# Side-chain chemistry at a nanobody–glutaredoxin interface

A binder at this site must cover aromatic rings and a proline while also accommodating the charged and polar groups around them. Burying nonpolar surface is generally favourable, but a polar group stripped of water needs a new partner. The target is a glutaredoxin domain-containing protein from Saccharomycetaceae, and the binder is a nanobody. All structures here are computed, so every effect on binding is a prediction rather than a measurement.

Target sequence: MVSQETINRVKEMINEKEIFIASKTYCPYCFSTIKTLFEELKVPKSKALVLQLNEMDDGADIQEALFEINGQKTVPNIYINGKHIGGNSQLQDLKESGELDDLLEPIME

Starting nanobody: QWQLVESGGGLVQAGGSLRLSCTASGFTDDIEYMGWYRQTAGNEREWVAFIDYDGFIIYADSVKGRFTISRDNAKNTVYLQMNSLKPEDTAVYYCAADGFSENELSWGQGTPVTVSS

Structure prediction before any mutation:
Amino acid sequence: MVSQETINRVKEMINEKEIFIASKTYCPYCFSTIKTLFEELKVPKSKALVLQLNEMDDGADIQEALFEINGQKTVPNIYINGKHIGGNSQLQDLKESGELDDLLEPIME
Amino acid sequence: QWQLVESGGGLVQAGGSLRLSCTASGFTDDIEYMGWYRQTAGNEREWVAFIDYDGFIIYADSVKGRFTISRDNAKNTVYLQMNSLKPEDTAVYYCAADGFSENELSWGQGTPVTVSS
Repeated sequence: MVSQETINRVKEMINEKEIFIASKTYCPYCFSTIKTLFEELKVPKSKALVLQLNEMDDGADIQEALFEINGQKTVPNIYINGKHIGGNSQLQDLKESGELDDLLEPIME
Repeated sequence: QWQLVESGGGLVQAGGSLRLSCTASGFTDDIEYMGWYRQTAGNEREWVAFIDYDGFIIYADSVKGRFTISRDNAKNTVYLQMNSLKPEDTAVYYCAADGFSENELSWGQGTPVTVSS
């Protein structure tokens, strides 16, 4: 059961840095997201908060809170500049359209 | 929970092809994504190719253009077509799956693939 306190805390984490990613250490789709942002597009890792939910005591509560906030129950669960992007497939779609470069432009400096 | 059973491994010459199969049984409705890892001696398992419940496919860079993953939902089976095989592809190939409510991968028994030069 997810408390309002947990939901509020997750909203704070989403806005703590320019990028927020809820992830799991073994998920290949999370690897793809991380590779796209930090290796291919060279986003500074200092601009992102990446949570590895399977290694956190409250990881399940965070994932449930994200579902309450944005309707997505899967990882990766991605925000850029406080805007919910979705999962890896949505990130890749934005990359292919060129929109991801536009979203990342203010972050790259 | 589900059970994963691989088949299709074996010995093949470099440049050859193999097709791996992985069939899931049990509570397969909960599977979020399913695919393949591989492991060479003395190393950690590395992911190879995955397909998720929406059909989105990802490949490791080392296999792109040579390996193709596909799925037959009627049989709860995922296939890995491995073409243009190299000695570097020699490994034990493991089927792996994760569920919507799971915090760890489920693994098959592994199927050895040897690519001779």

Numbering runs sequentially along each chain and follows no antibody scheme. Each candidate carries substitutions in the nanobody and is compared with the parent sequence, the best design up to that point.

## 1. Ile58 to Asp

Changing Ile58 to Asp in CDR2 weakens the modelled interaction. Isoleucine rests against target Pro28 and Tyr29, whereas the candidate has no reliable pose. A carboxylate is probably a poor match for these rings.

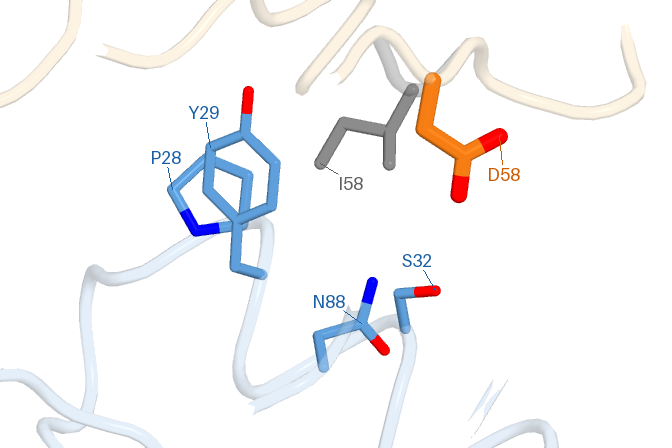
Ile58 to Asp overlaid on the parent pose, with the old side chain gray, the new one orange and target Pro28, Tyr29, Ser32 and Asn88 blue. Each close-up shows one of several predicted models, with close polar atoms joined by dashes; some don't hold up in repeat predictions, and the text doesn't count them.

## 2. Ile58 to Tyr

Ile58 to Tyr scores below the parent sequence. The isoleucine contacts with target Pro28 and Tyr29 give way to an uncertain placement. Tyrosine offers nonpolar surface, but its long, flat side chain may not fit here.

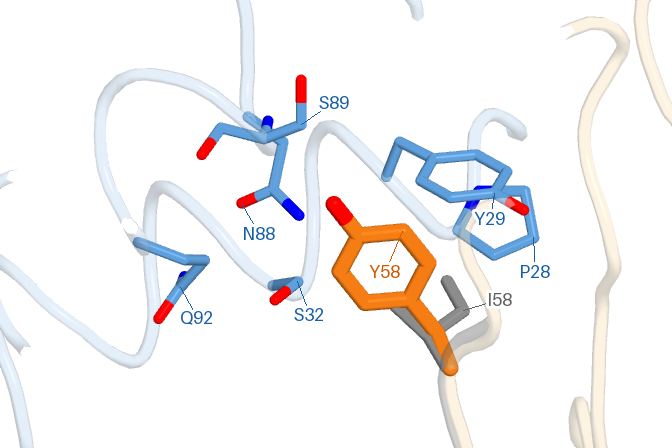
Ile58 to Tyr overlaid on the parent pose, near target Pro28, Tyr29 and Ser89.

## 3. Phe50 to Tyr and Glu102 to Tyr

Together, Phe50 to Tyr in CDR2 and Glu102 to Tyr in CDR3 are predicted to be harmful. In the parent, Phe50 covers target Pro28 and Tyr29, and Glu102 makes backbone hydrogen bonds to target Lys24 and Tyr26. The candidate cannot be placed with confidence, and neither substitution can be blamed alone.

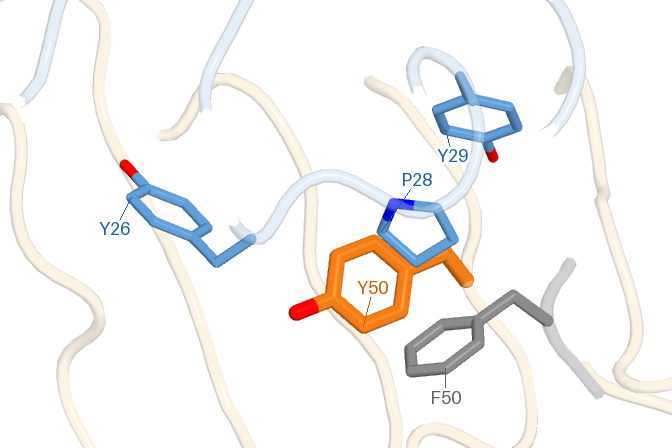
Phe50 to Tyr beside target Tyr26, Pro28 and Tyr29.

## 4. Ile58 to Gln and Asp98 to Tyr

With Ile58 to Gln and, in CDR3, Asp98 to Tyr, the modelled interaction gets weaker. The pair replaces both a nonpolar partner of target Pro28 and Tyr29 and a carboxylate that hydrogen-bonds to target Tyr26. Either loss could matter, and no dependable pose emerges.

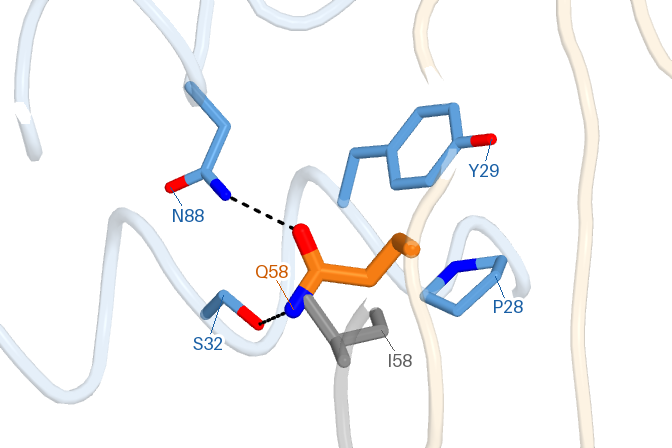
Ile58 to Gln among target Pro28, Tyr29, Ser32 and Asn88.

## 5. Asp52 to Val and Glu104 to Phe

The candidate combining Asp52 to Val in CDR2 with Glu104 to Phe in CDR3 scores far below the parent sequence. The original residues form backbone hydrogen bonds to target Tyr29 and Tyr26, respectively. Hydrophobic replacements could disturb these loops, but without a trustworthy pose the cause remains open.

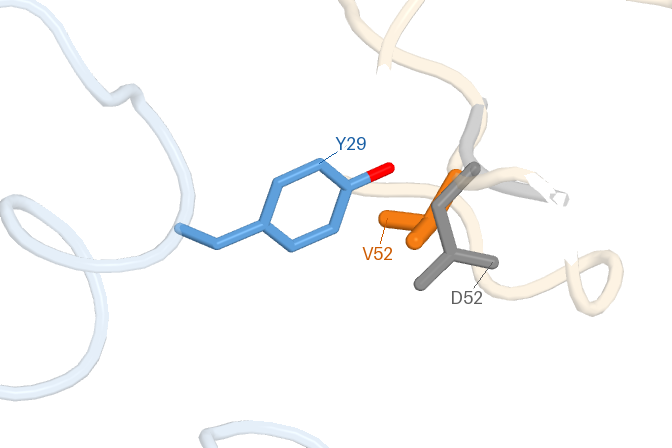
Asp52 to Val overlaid on the parent pose, beside target Tyr29.

## 6. Ile58 to Arg

Ile58 to Arg is predicted to be very harmful, and the starting design remains the parent. Again, no secure pose is found. The failures at this position suggest that target Pro28 and Tyr29 prefer a compact aliphatic neighbour here.

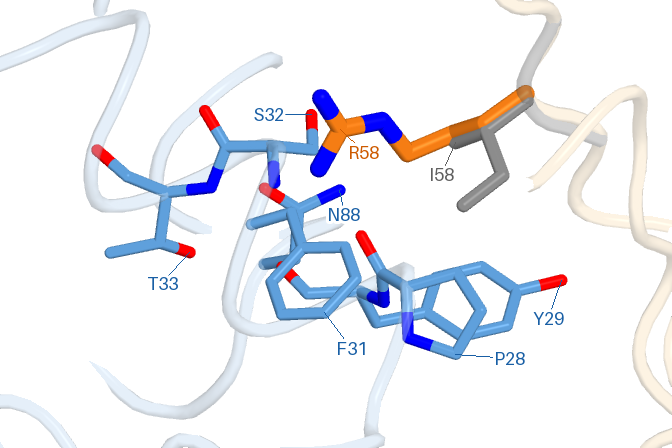
Ile58 to Arg overlaid on the parent pose, near target Pro28, Tyr29 and Phe31.

## 7. Phe56 to His

Phe56 to His in CDR2 strengthens the modelled interaction and is carried forward. Phenylalanine lies against target Tyr29, Ser89 and Gln92. Histidine keeps only the Ser89 packing and the backbone hydrogen bond to Tyr29. A smaller, more polar ring may suit this partly polar surface, although no new contact explains the gain.

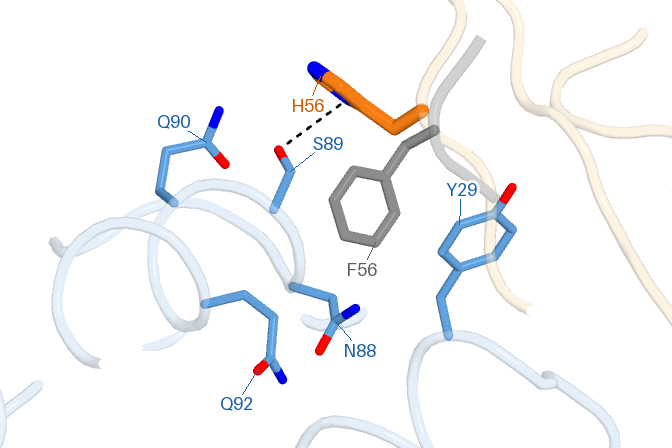
Phe56 to His with target Tyr29, Asn88, Ser89 and Gln92.

## 8. Tyr33 to Trp

In CDR1, Tyr33 to Trp scores below the parent sequence. Tryptophan retains the contacts with target Cys27, Pro28 and Tyr29 and also reaches Tyr26, while binder Glu32 and Asp98 gain salt bridges to target Lys24. However, binder Phe100 leaves target Thr74, and binder Glu102 loses its backbone hydrogen bond to target Tyr26. Accommodating the larger ring may cost more than it returns.

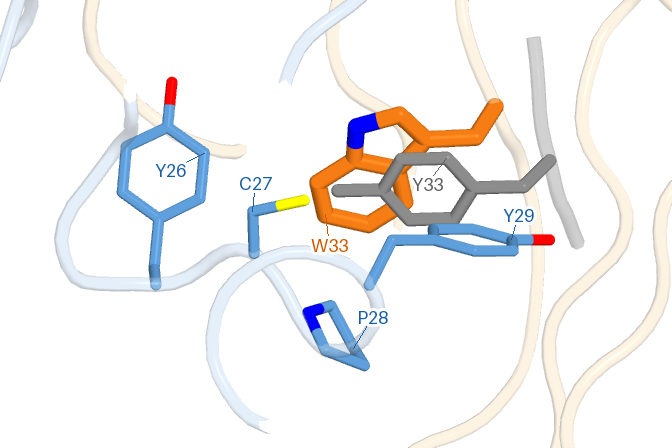
Tyr33 to Trp beside target Tyr26, Cys27, Pro28 and Tyr29.

## 9. Glu32 to Asp and Asp52 to Ser

Glu32 to Asp in CDR1 and Asp52 to Ser are jointly predicted to be helpful, and both enter the parent sequence. The shorter Asp32 only grazes target Thr74, against which glutamate packs. Ser52 preserves the packing and backbone hydrogen bond with target Tyr29, and binder His56 gains a hydrogen bond to target Asn88. Removing a charge beside the tyrosine ring may help, but the two effects are not separated.

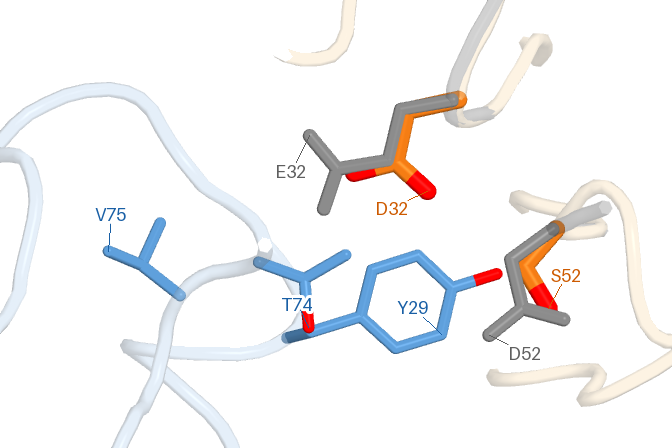
Glu32 to Asp and Asp52 to Ser with target Tyr29, Thr74 and Val75.

## 10. Asp98 to Glu

Lengthening Asp98 to Glu makes the modelled interaction weaker. Glutamate still packs against and hydrogen-bonds to target Tyr26, and it adds a salt bridge to target Lys24. The contacts do not explain the decline, though ordering a more flexible side chain may carry a cost.

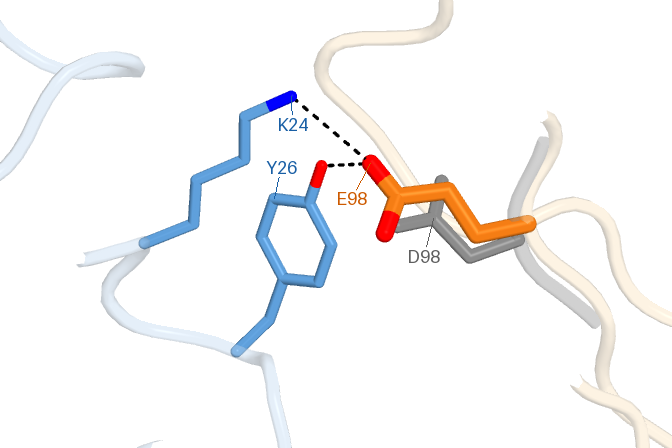
Asp98 to Glu near target Lys24 and Tyr26.

## 11. Ile51 to Pro and Ser52 to Gly

The CDR2 pair Ile51 to Pro and Ser52 to Gly scores far below the parent sequence. Position 51 keeps its backbone hydrogen bond to target Tyr29, but glycine scarcely reaches that residue, and binder Phe50 and His56 lose their backbone bonds to it. Binder Asp54 now meets target Ser89. A rigid proline next to a flexible glycine plausibly reshapes the loop.

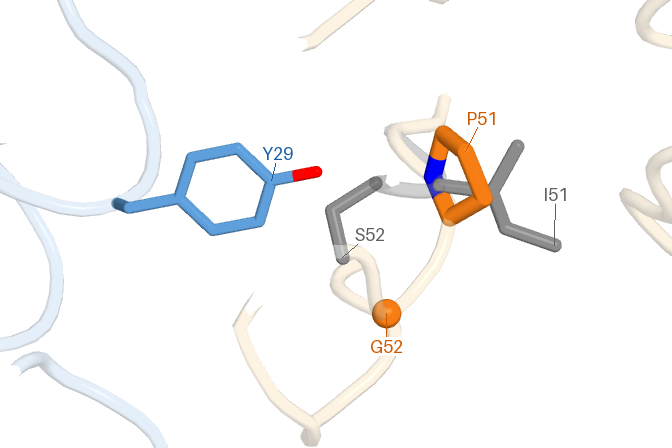
Ile51 to Pro and Ser52 to Gly beside target Tyr29.

## 12. Tyr33 to Leu

With Tyr33 to Leu, the modelled interaction gets much weaker. Leucine touches target Tyr29 but gives up Cys27 and Pro28, and binder Ile51, Ser52 and His56 each lose a contact with that tyrosine. Since tryptophan also falls short, position 33 appears to need a ring of about tyrosine's size.

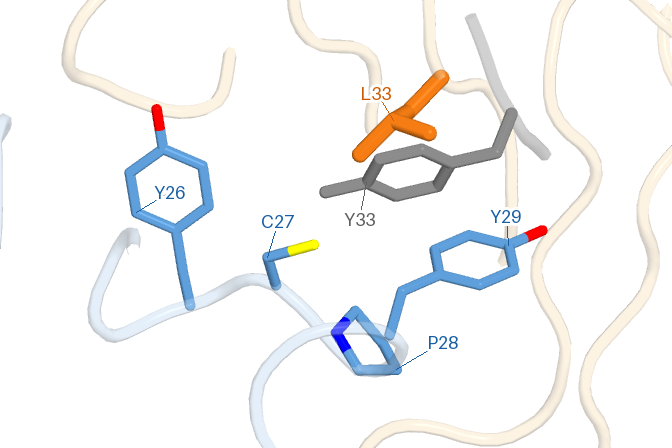
Tyr33 to Leu with target Tyr26, Cys27, Pro28 and Tyr29.

## 13. Ile51 to Tyr

Ile51 to Tyr is predicted to be harmless but offers no advantage, so it is not kept. The backbone hydrogen bond to target Tyr29 persists, although binder Asn103 loses its hydrogen bond to target Lys24. Contact through the backbone may explain why this side-chain exchange is tolerated.

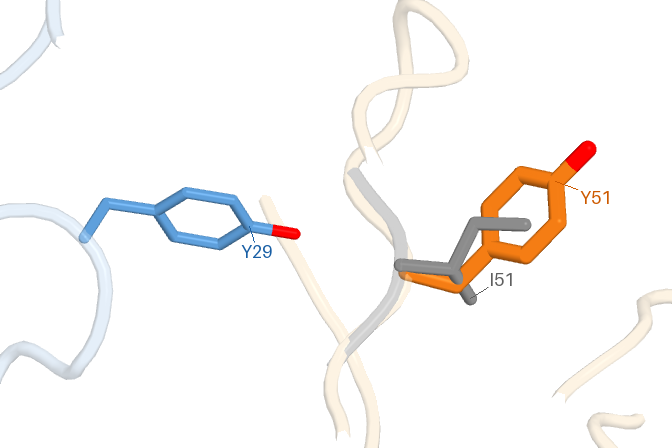
Ile51 to Tyr near target Tyr29.

## 14. Ser52 to Leu

Changing Ser52 to Leu greatly weakens the modelled interaction. Leucine maintains both the packing and the backbone bond with target Tyr29, but the hydrogen bond between binder His56 and target Asn88 disappears. The extra bulk may crowd the loop, though this one loss hardly accounts for so large a drop.

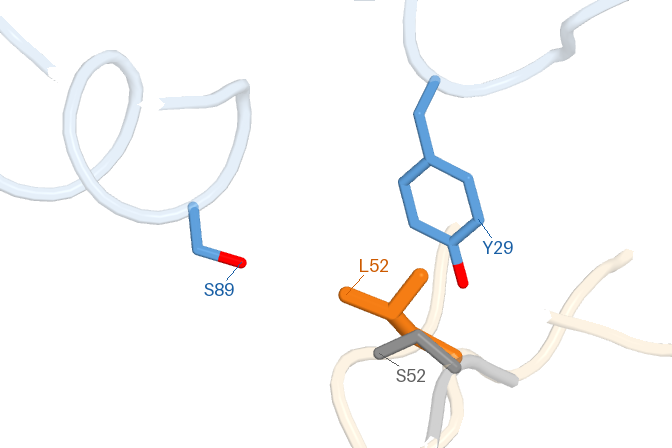
Ser52 to Leu with target Tyr29 and Ser89.

## 15. Ser101 to Leu

Ser101 to Leu in CDR3 scores above the parent sequence and is retained. Serine has no lasting target contact, whereas leucine lies against the target's helical Ala60, Gln63 and Glu64 and makes a backbone hydrogen bond to Gln63. It probably benefits from covering alanine and the hydrocarbon stems of the polar side chains.

Elsewhere, binder Asp30 gains a salt bridge to target Lys73, and binder Asp32 engages target Thr74 and Val75. Some contacts are lost, including the salt bridge from binder Asp61 to target Lys35.

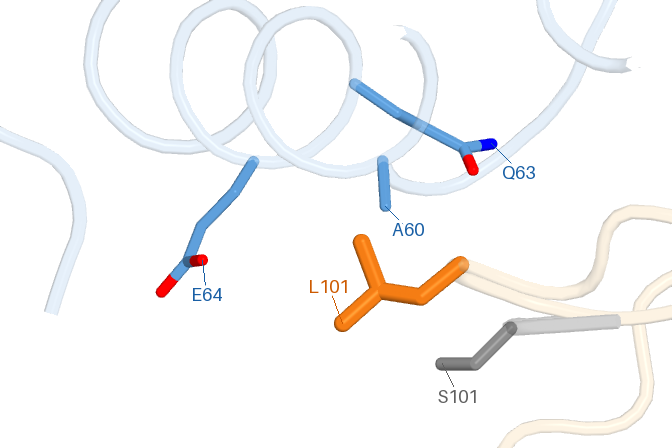
Ser101 to Leu beside target Ala60, Gln63 and Glu64.

## 16. Leu105 to Ile

Leu105 to Ile in CDR3 leaves the modelled interaction essentially unchanged, and leucine stays. Both isomers rest against target Tyr26, suggesting that the position of the branch matters little here.

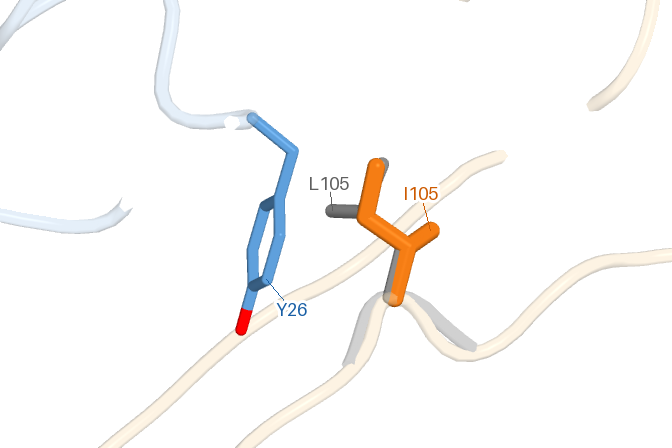
Leu105 to Ile next to target Tyr26.

## What the predictions favour

The best design carries Glu32 to Asp, Asp52 to Ser, Phe56 to His and Ser101 to Leu. It scores far above the start, and its interface is predicted with confidence.

Final nanobody: QWQLVESGGGLVQAGGSLRLSCTASGFTDDIDYMGWYRQTAGNEREWVAFISYDGHIIYADSVKGRFTISRDNAKNTVYLQMNSLKPEDTAVYYCAADGFLENELSWGQGTPVTVSS

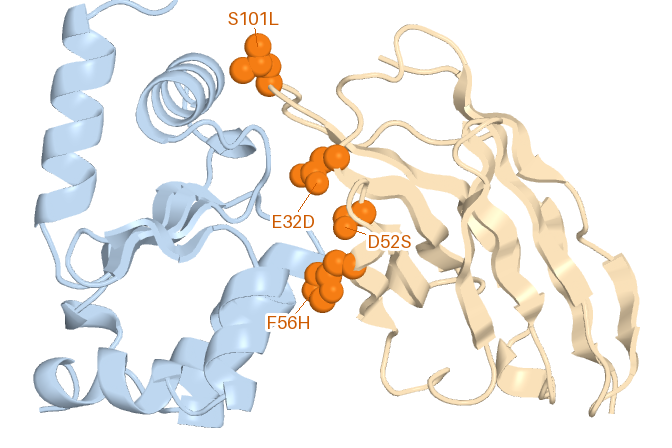
The final complex, with the target pale blue, the binder pale orange and side chains that differ from the start as orange spheres.

The predictions favour a binder that surrounds target Pro28 and Tyr29 with well-fitted, largely nonpolar side chains: Tyr33, Trp47, Phe50 and Ile58. Among the residues tried, tyrosine is preferred at 33 and isoleucine at 58. Nearby, CDR2 holds target Tyr29 through backbone hydrogen bonds and does best with a small serine at 52 and a polar ring at 56.

Target Tyr26 is met by binder Tyr37, Glu104, the short carboxylate of Asp98 and an aliphatic residue at 105. Binder Leu101 extends the interface onto a helix alongside Phe100.

The models argue against charge or aromatic bulk at 58, a larger ring or an aliphatic residue at 33, a bulky side chain at 52, a longer acid at 98, and a proline–glycine pair at 51 and 52. Across the site, they appear to reward fit more than added contacts.